# Editing a minibinder against a bacterial phosphatase domain protein

The target is a bacterial tyrosine specific protein phosphatases domain-containing protein.

Target sequence: MIDYDQIFPELLIGSYPQDEEDVKRLRESGVTAVLNLQTDEDFDYLGVDWPALEAAYWKYGIQLRRVPIIDHDPIDLREKLPQAVRTLSQLLAADHTVYVHCTAGVGRSPAVVIAYLHWCRGWDLDRAVTSVKQHRPCSPSLEAIRGATEDLLRETGSKIMSSPSSSATPSARSTEESTS

Starting binder: QSLADQIIEVVDERIEDPAARRELRRLLEQAREIERTPQGRREIRRLFEIHVENAGEDAFPGQLLTQLAFLFYLLDNN

Here is the predicted structure of the unmutated complex.
């Protein structure tokens, strides 16, 4: 049986839907879009009938987006968080009620929602973590979220520093340090 | 909707100094028409860099700086 919690009126986190009945329950809860973080390897391991689930989403008018993130892989989570948060932000901007899920709804999907709150809604990280955990027991990788945040800041700074106008300080290299 | 408009909205909400907010907003609005070109996008980044360097990270609320970094990620991956 599908297991999920509502974090905000427009945003839910939970486990993977196993069949059409689970998809119908999501629609009855007001879900209009799904962000699926599972990989094809997850589907193979769990025996997911993906074509049947795709047909169910179409039948109930639920928009489906996938951003596969390898389970138990904080490096892949760190690398994929910007893409996953972009996708979530796009769905929410289109006025969807979004169901964000992985397999159990305790690792990858809470991390995506926490990063969304941190990056798109301006919450500090501790507040975002506390809020999600108050609605759903979970254990997201905070290391991956912090790392992805650092990556965003570094990438922005790197592009600023690489522009021709940002190289206007040609600091003369000191030769005095090495000989005298 | 323009990504520069999204950045302007964040600036309007989060920068409390009226002079700094007005100047950054004015520059971003003037750059909006050129945002469609690679040079225009570089100028938007230059304006952001100027404000970060002059005010430092602490002059923006930490969450606002993180929001702007993600909005620039969206610009680069649009």
């Amino acid at each position: 049986m599908i297991d999920y919690d509502q974090i905000f009126p427009e945003l839910l986190i939970g486990s993977y839907p196993q069949d059409e009945e689970d998809v119908k329950r999501l629609r009855e809860s007001g879900v209009t879009a799904v962000l699926n973080l599972q990989t094809d390897e997850d589907f193979d391991y769990l025996g997911v009938d993906w074509p049947a689930l795709e047909a169910a989403y179409w039948k109930y008018g639920i928009q489906l987006r996938r951003v596969p993130i390898i389970d138990h892989d904080p490096i892949d989570l760190r690398e994929k968080l910007p893409q996953a948060v972009r996708t979530l932000s796009q769905l929410l901007a289109a006025d969807h009620t979004v169901y964000v899920h992985c397999t159990a709804g305790v690792g990858r999907s809470p991390a995506v929602v926490i990063a969304y709150l941190h990056w798109c809604r301006g919450w500090d990280l501790d507040r975002a973590v506390t809020s999600v955990k108050q609605h759903r027991p979970c254990s997201p990788s905070l290391e991956a979220i912090r790392g992805a945040t650092e990556d965003l800041l570094r990438e922005t700074g790197s592009k600023i520093m690489s522009s021709p106008s940002s190289s206007a300080t040609p600091s003369a290299r000191s030769t005095e340090e090495s000989t005298s | 909707q323009s990504l520069a408009d999204q950045i302007i909205e964040v600036v309007d909400e989060r920068i409390e100094d009226p002079a700094a907010r007005r100047e950054l907003r004015r520059l971003l609005e003037q750059a909006r028409e050129i945002e469609r070109t690679p040079q225009g996008r570089r100028e938007i980044r230059r304006l952001f860099e100027i404000h970060v360097e002059n005010a430092g990270e602490d002059a923006f609320p930490g969450q606002l700086l993180t929001q702007l970094a993600f909005l620039f990620y969206l610009l680069d991956n649009n």

All structures and binding effects here are computed estimates that have not been tested in the lab.

## Mutant 1

Q63V + L65I + Y73E is predicted to bind worse than the starting design, our first reference. On the binder's fourth helix, Q63 originally rests against target G122 and D124, L65 against target L153, and Y73 against target P82 and L152. The mutant has no reliable bound structure. Putting a charge beside nonpolar proline and leucine is one plausible cost.

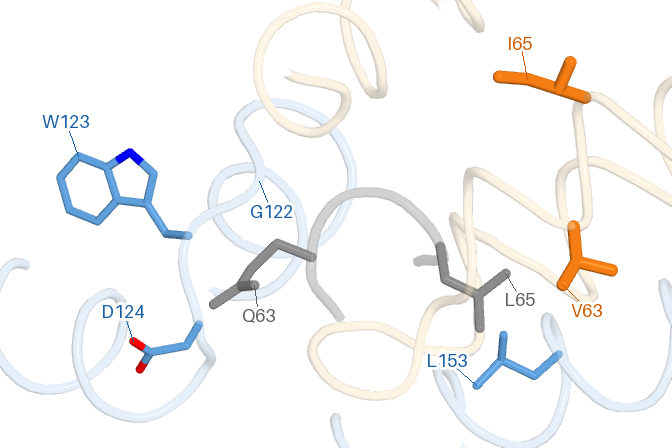
Q63V + L65I overlaid on the reference pose, with old side chains gray, new ones orange, and target G122, W123, D124 and L153 blue. In every panel, a dashed line is a polar contact in that particular model; the text follows the consensus of the predictions, so the two can differ.

## Mutant 2

With E49D + L65M + F70L, computed binding goes down. In the reference, binder E49 has no stable partner, while F70 nestles among target P82, V85, R86, W119, C120 and L152. Leucine may underfill this largely hydrophobic pocket, though the mutant's placement is too uncertain to tell.

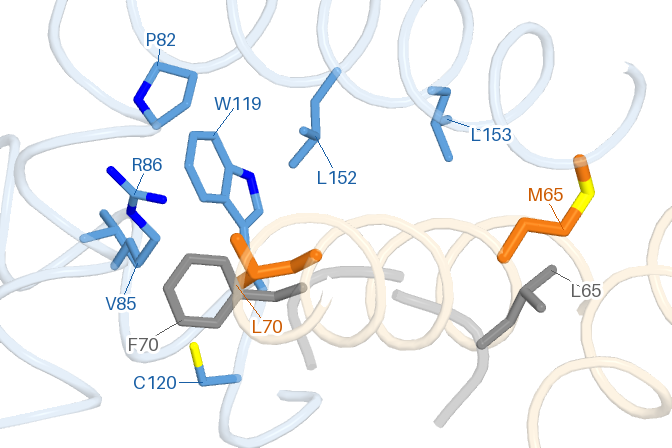
F70L + L65M near target P82, V85, R86, W119, C120, L152 and L153.

## Mutant 3

F48K + A69L + L74W underperforms in silico. Binder A69 starts against target L152 and L153, L74 lies along target R86, and F48 makes no lasting contact. No convincing complex emerges after the edits, perhaps because the larger side chains at 69 and 74 lack room.

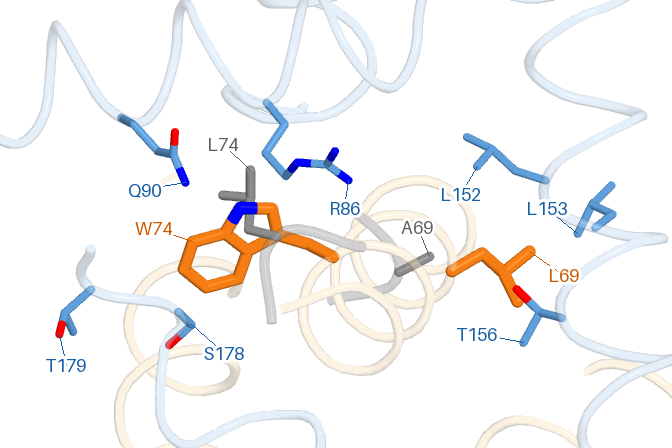
A69L + L74W with target R86, L152, L153 and T156.

## Mutant 4

The predicted effect of E49V + Q63I + T66Y is negative. Binder T66 sits against target H118 and W119, where a tyrosine ring may be too bulky, and position 63 loses its polar amide. The new contacts cannot be read with confidence.

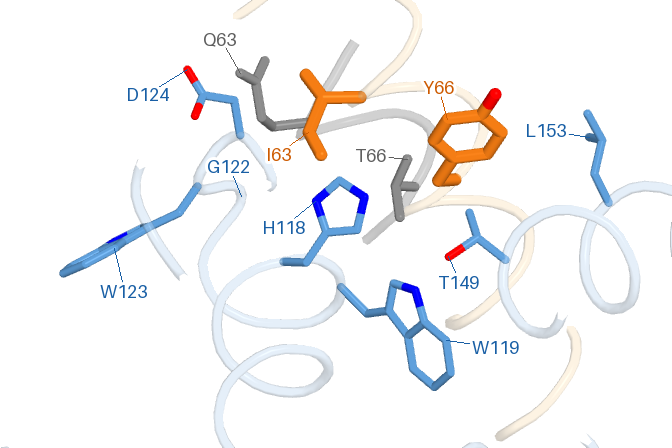
T66Y + Q63I near target H118, W119, G122 and D124.

## Mutant 5

E33D + E49R + L65A leaves computed binding about the same, so the edits are not kept. The binder shifts: its new R49 reaches target I160, A65 only grazes target L153, and position 33 still has no steady partner. The gain and loss may cancel, or both may be minor.

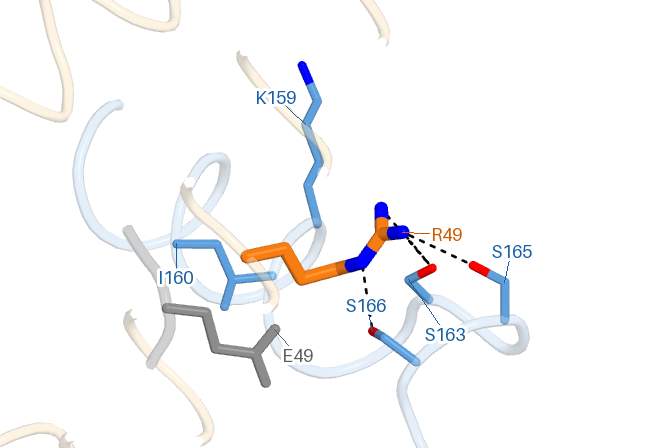
E49R with target K159, I160 and S163.

## Mutant 6

Q67V + F70M + Y73I is predicted to weaken binding. In the reference, binder Q67 meets target G122, and the rings of F70 and Y73 share target P82 and L152. The mutant finds no dependable placement. Its new side chains are hydrophobic, which suggests that greasiness alone cannot replace aromatic shape.

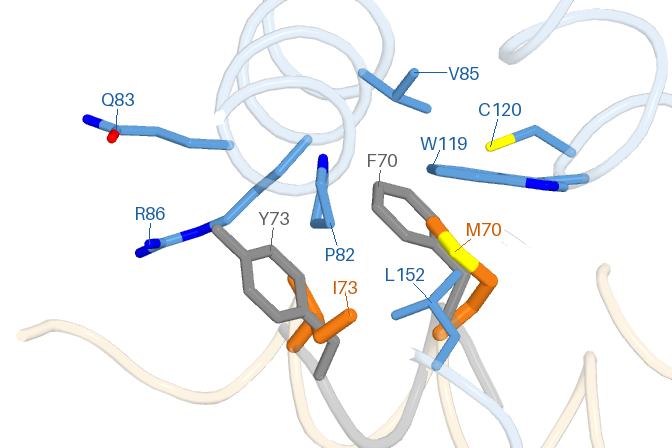
F70M + Y73I among target P82, V85, R86, W119 and L152.

## Mutant 7

Computed binding goes down with A69Q + F72S + D76Y. The edits put a larger polar residue by target L152 and L153, remove a ring that brushes target T156, and erase the charge that pairs with target K159. Any of these could hurt, and the modelled complex is too uncertain to separate them.

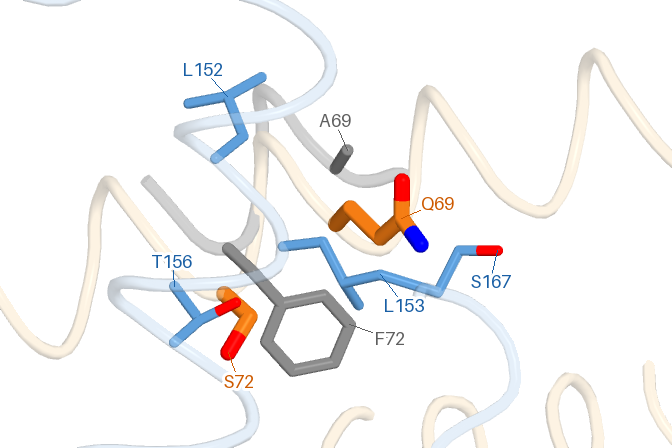
A69Q + F72S beside target L152, L153 and T156.

## Mutant 8

E49N + A69L + F72L is predicted to bind worse. As in mutants 3 and 7, binder A69 grows and no reliable bound arrangement results. The helix may need to lie close to target L152 and L153, although position 69 never changes alone.

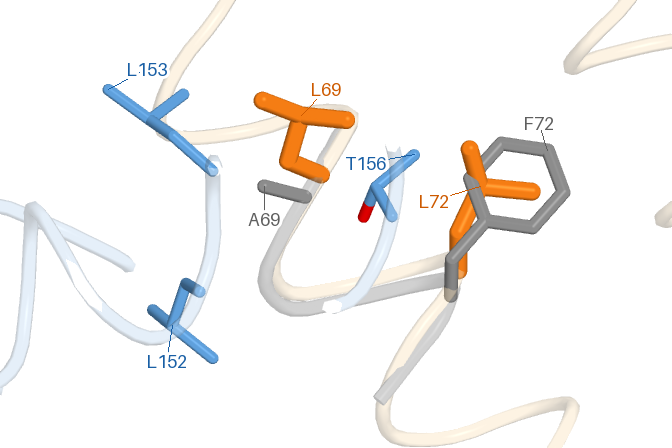
A69L + F72L beside target L152, L153 and T156.

## Mutant 9

With F48Y + E49R + T66I, computed binding goes up sharply, and this mutant becomes the reference. Where binder T66 touched target H118 and W119, I66 meets W119, T149 and L153. Isoleucine keeps threonine's branched shape but is fully nonpolar, a natural match for tryptophan and leucine.

The binder also resettles. Its N54 and Q63 gain hydrogen bonds to the target backbone at G122 and H118, respectively, and its R26 reaches target G157. Binder positions 48 and 49 have no steady target contact before or after, so T66I is the likeliest contributor, but it is not tested alone.

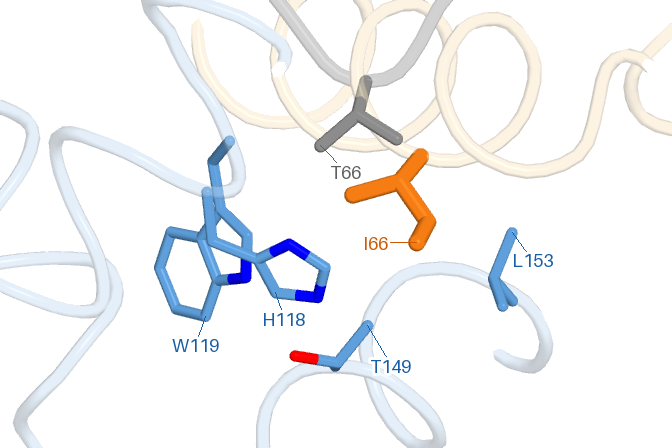
T66I with target H118, W119, T149 and L153.

## Mutant 10

V52L + N54L + L65A is predicted to bind far worse than the new reference. Binder N54 forms hydrogen bonds with target R127 and the backbone of R121 and G122. Leucine's side chain cannot do this, and it merely skims the arginines in a shifted complex. Contacts at binder positions 52 and 65 hardly change, so the lost bonds are the probable cause, despite a salt bridge gained between binder D76 and target K159.

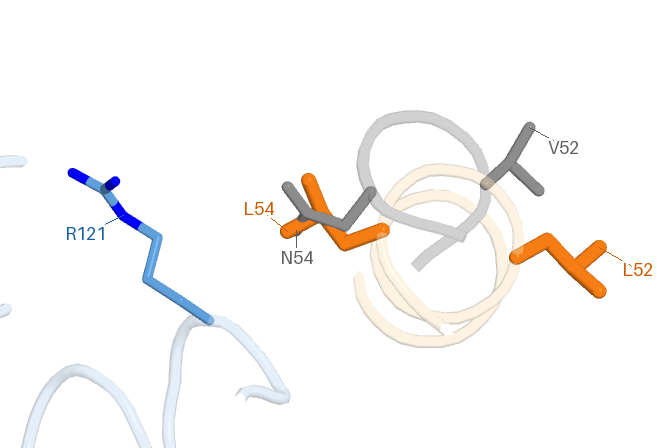
N54L + V52L near target R121, with the reference binder overlaid on the new pose.

## Mutant 11

L24I + Q30L + Y73N has a negative predicted effect. Binder Y73 lies against target P82, R86 and L152 and bonds to the backbone of Q83. The smaller N73 keeps L152 and hydrogen bonds to R86, but loses P82 and Q83. As the binder moves, its I24 no longer brushes target L153 and its N77 backbone lets go of target R86. These losses seem to outweigh additions such as binder L30 reaching target T156.

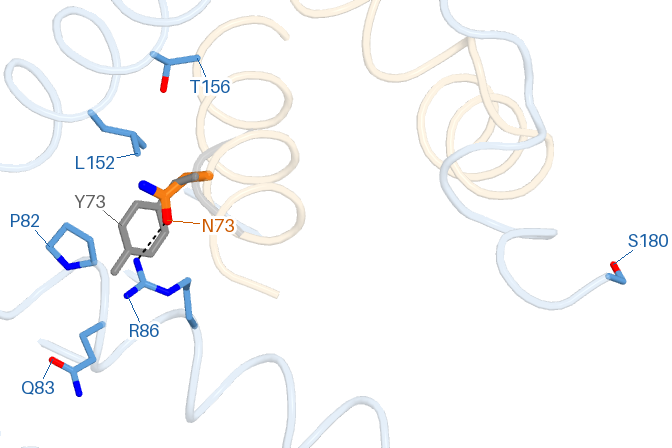
Y73N with target P82, Q83, R86 and L152.

## Mutant 12

L68G + F70Y + F72N underperforms badly in silico. The edits add a hydroxyl to the ring facing target V85, W119 and L152, and remove the ring now resting on target T156. Binder L68 has no steady target contact, but glycine could loosen its helix. Without a trustworthy bound structure, these remain guesses.

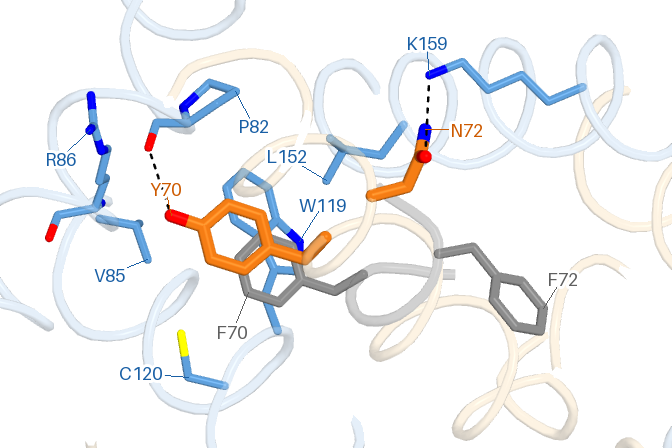
F70Y + F72N near target V85, R86, W119, L152 and K159.

## Mutant 13

V52L + L65A + L71F is predicted to strengthen binding and becomes the reference. The edited sites do not explain why: binder positions 52 and 71 still lack steady target contacts, and 65 still only brushes target L153. The binder shifts, however. Its R26 trades target G157 for I160 and M161, and its I50 meets target R121, while hydrogen bonds to the target backbone at G122 and W123 disappear.

Mutant 10 shares V52L + L65A, so the gap between the two comes from keeping N54, adding L71F, or both.

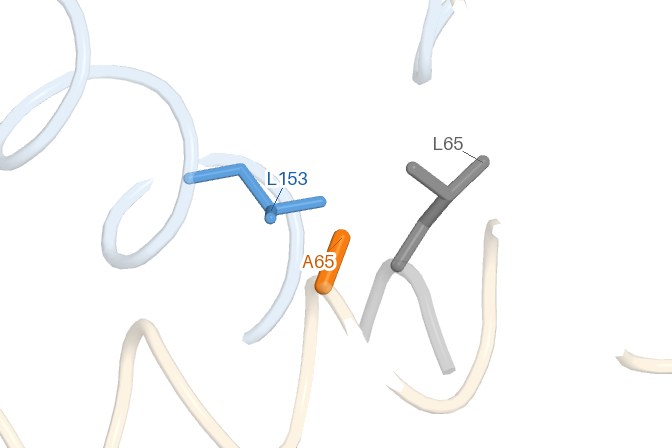
L65A beside target L153.

## Mutant 14

For E23D + F72Q + N78E, computed binding goes down steeply. Binder position 23 loses a faint contact with target L153, while 72 still meets target T156 and 78 still grazes target R86. In the shifted complex, binder R26 leaves target M161 and binder Q63 regains a bond to the backbone of target W123. These modest changes do not readily explain so large a drop.

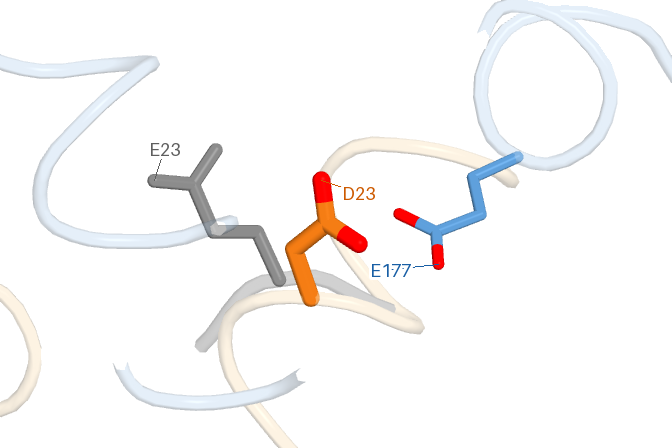
E23D and target E177, with the reference binder overlaid on the new pose.

## Mutant 15

N54D + A69L + F70S is predicted to bind much worse. Aspartate cannot donate binder N54's hydrogen bond to the backbone of target R121, leucine may crowd target L152 and L153, and serine would leave the pocket by target W119 mostly empty. The mutant cannot be placed reliably, so each edit's share is unknown.

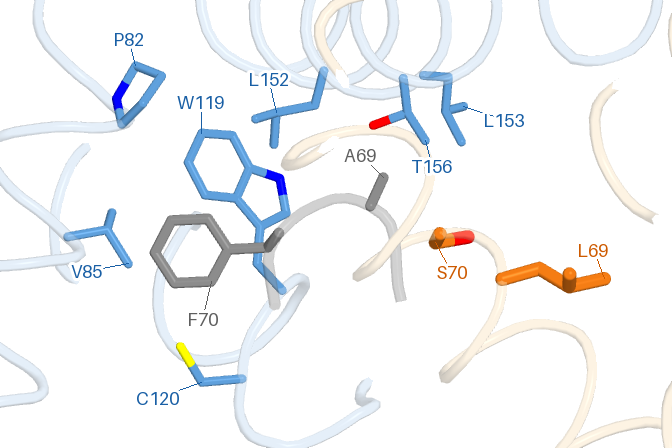
F70S + A69L overlaid on the reference pose, near target V85, W119, L152 and L153.

## Mutant 16

The predicted effect of Q63F + Y73F + D76E is strongly negative. In the reference, binder Q63 hydrogen bonds to target H118, Y73 bonds to the backbone of target Q83, and D76 pairs with target K159. The phenylalanines lack those hydrogen bonding groups, and glutamate moves the charge outward. Lost polar contacts may explain why no well-defined complex forms.

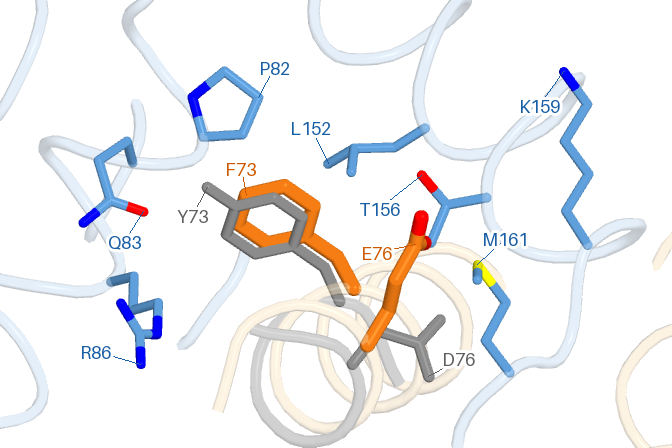
Y73F + D76E with target P82, Q83, R86, L152 and K159.

## What this target wants from a binder

The best design is mutant 13, predicted to bind far better than the start. It carries F48Y + E49R + V52L + L65A + T66I + L71F.

Final binder: QSLADQIIEVVDERIEDPAARRELRRLLEQAREIERTPQGRREIRRLYRIHLENAGEDAFPGQLAIQLAFFFYLLDNN

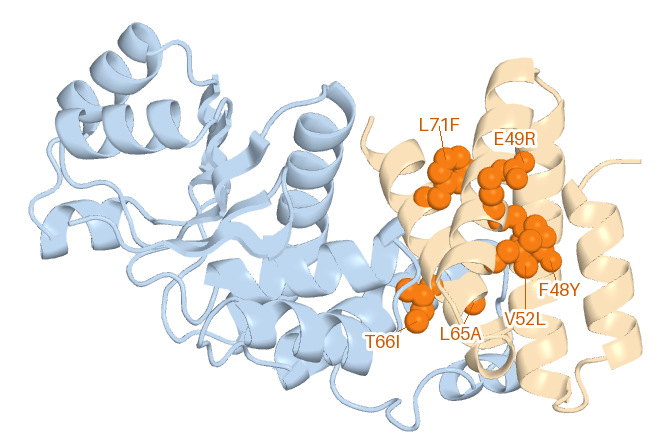
The final complex, with the target pale blue, the binder pale orange and side chains that differ from the start as orange spheres.

The predictions favor a closely fitted hydrophobic face on the binder's fourth helix. It places branched, nonpolar I66 against target W119 and L153, small A69 against target L152 and L153, and aromatic F70 in the pocket lined by target V85, W119 and L152. Binder F72, Y73 and L74 extend that face toward target T156, P82 and R86.

Around it, they favor specific polar partners: amides at binder 54 and 63 for target R121 and H118, tyrosine at 73 for the backbone of target Q83, and aspartate at 76 for target K159.

They disfavor enlarging binder A69, replacing the rings at 70, 72 or 73, and removing the amides at 54 or 63, whereas position 65 tolerates alanine. Because every mutant combines edits, these preferences for individual positions remain inferences.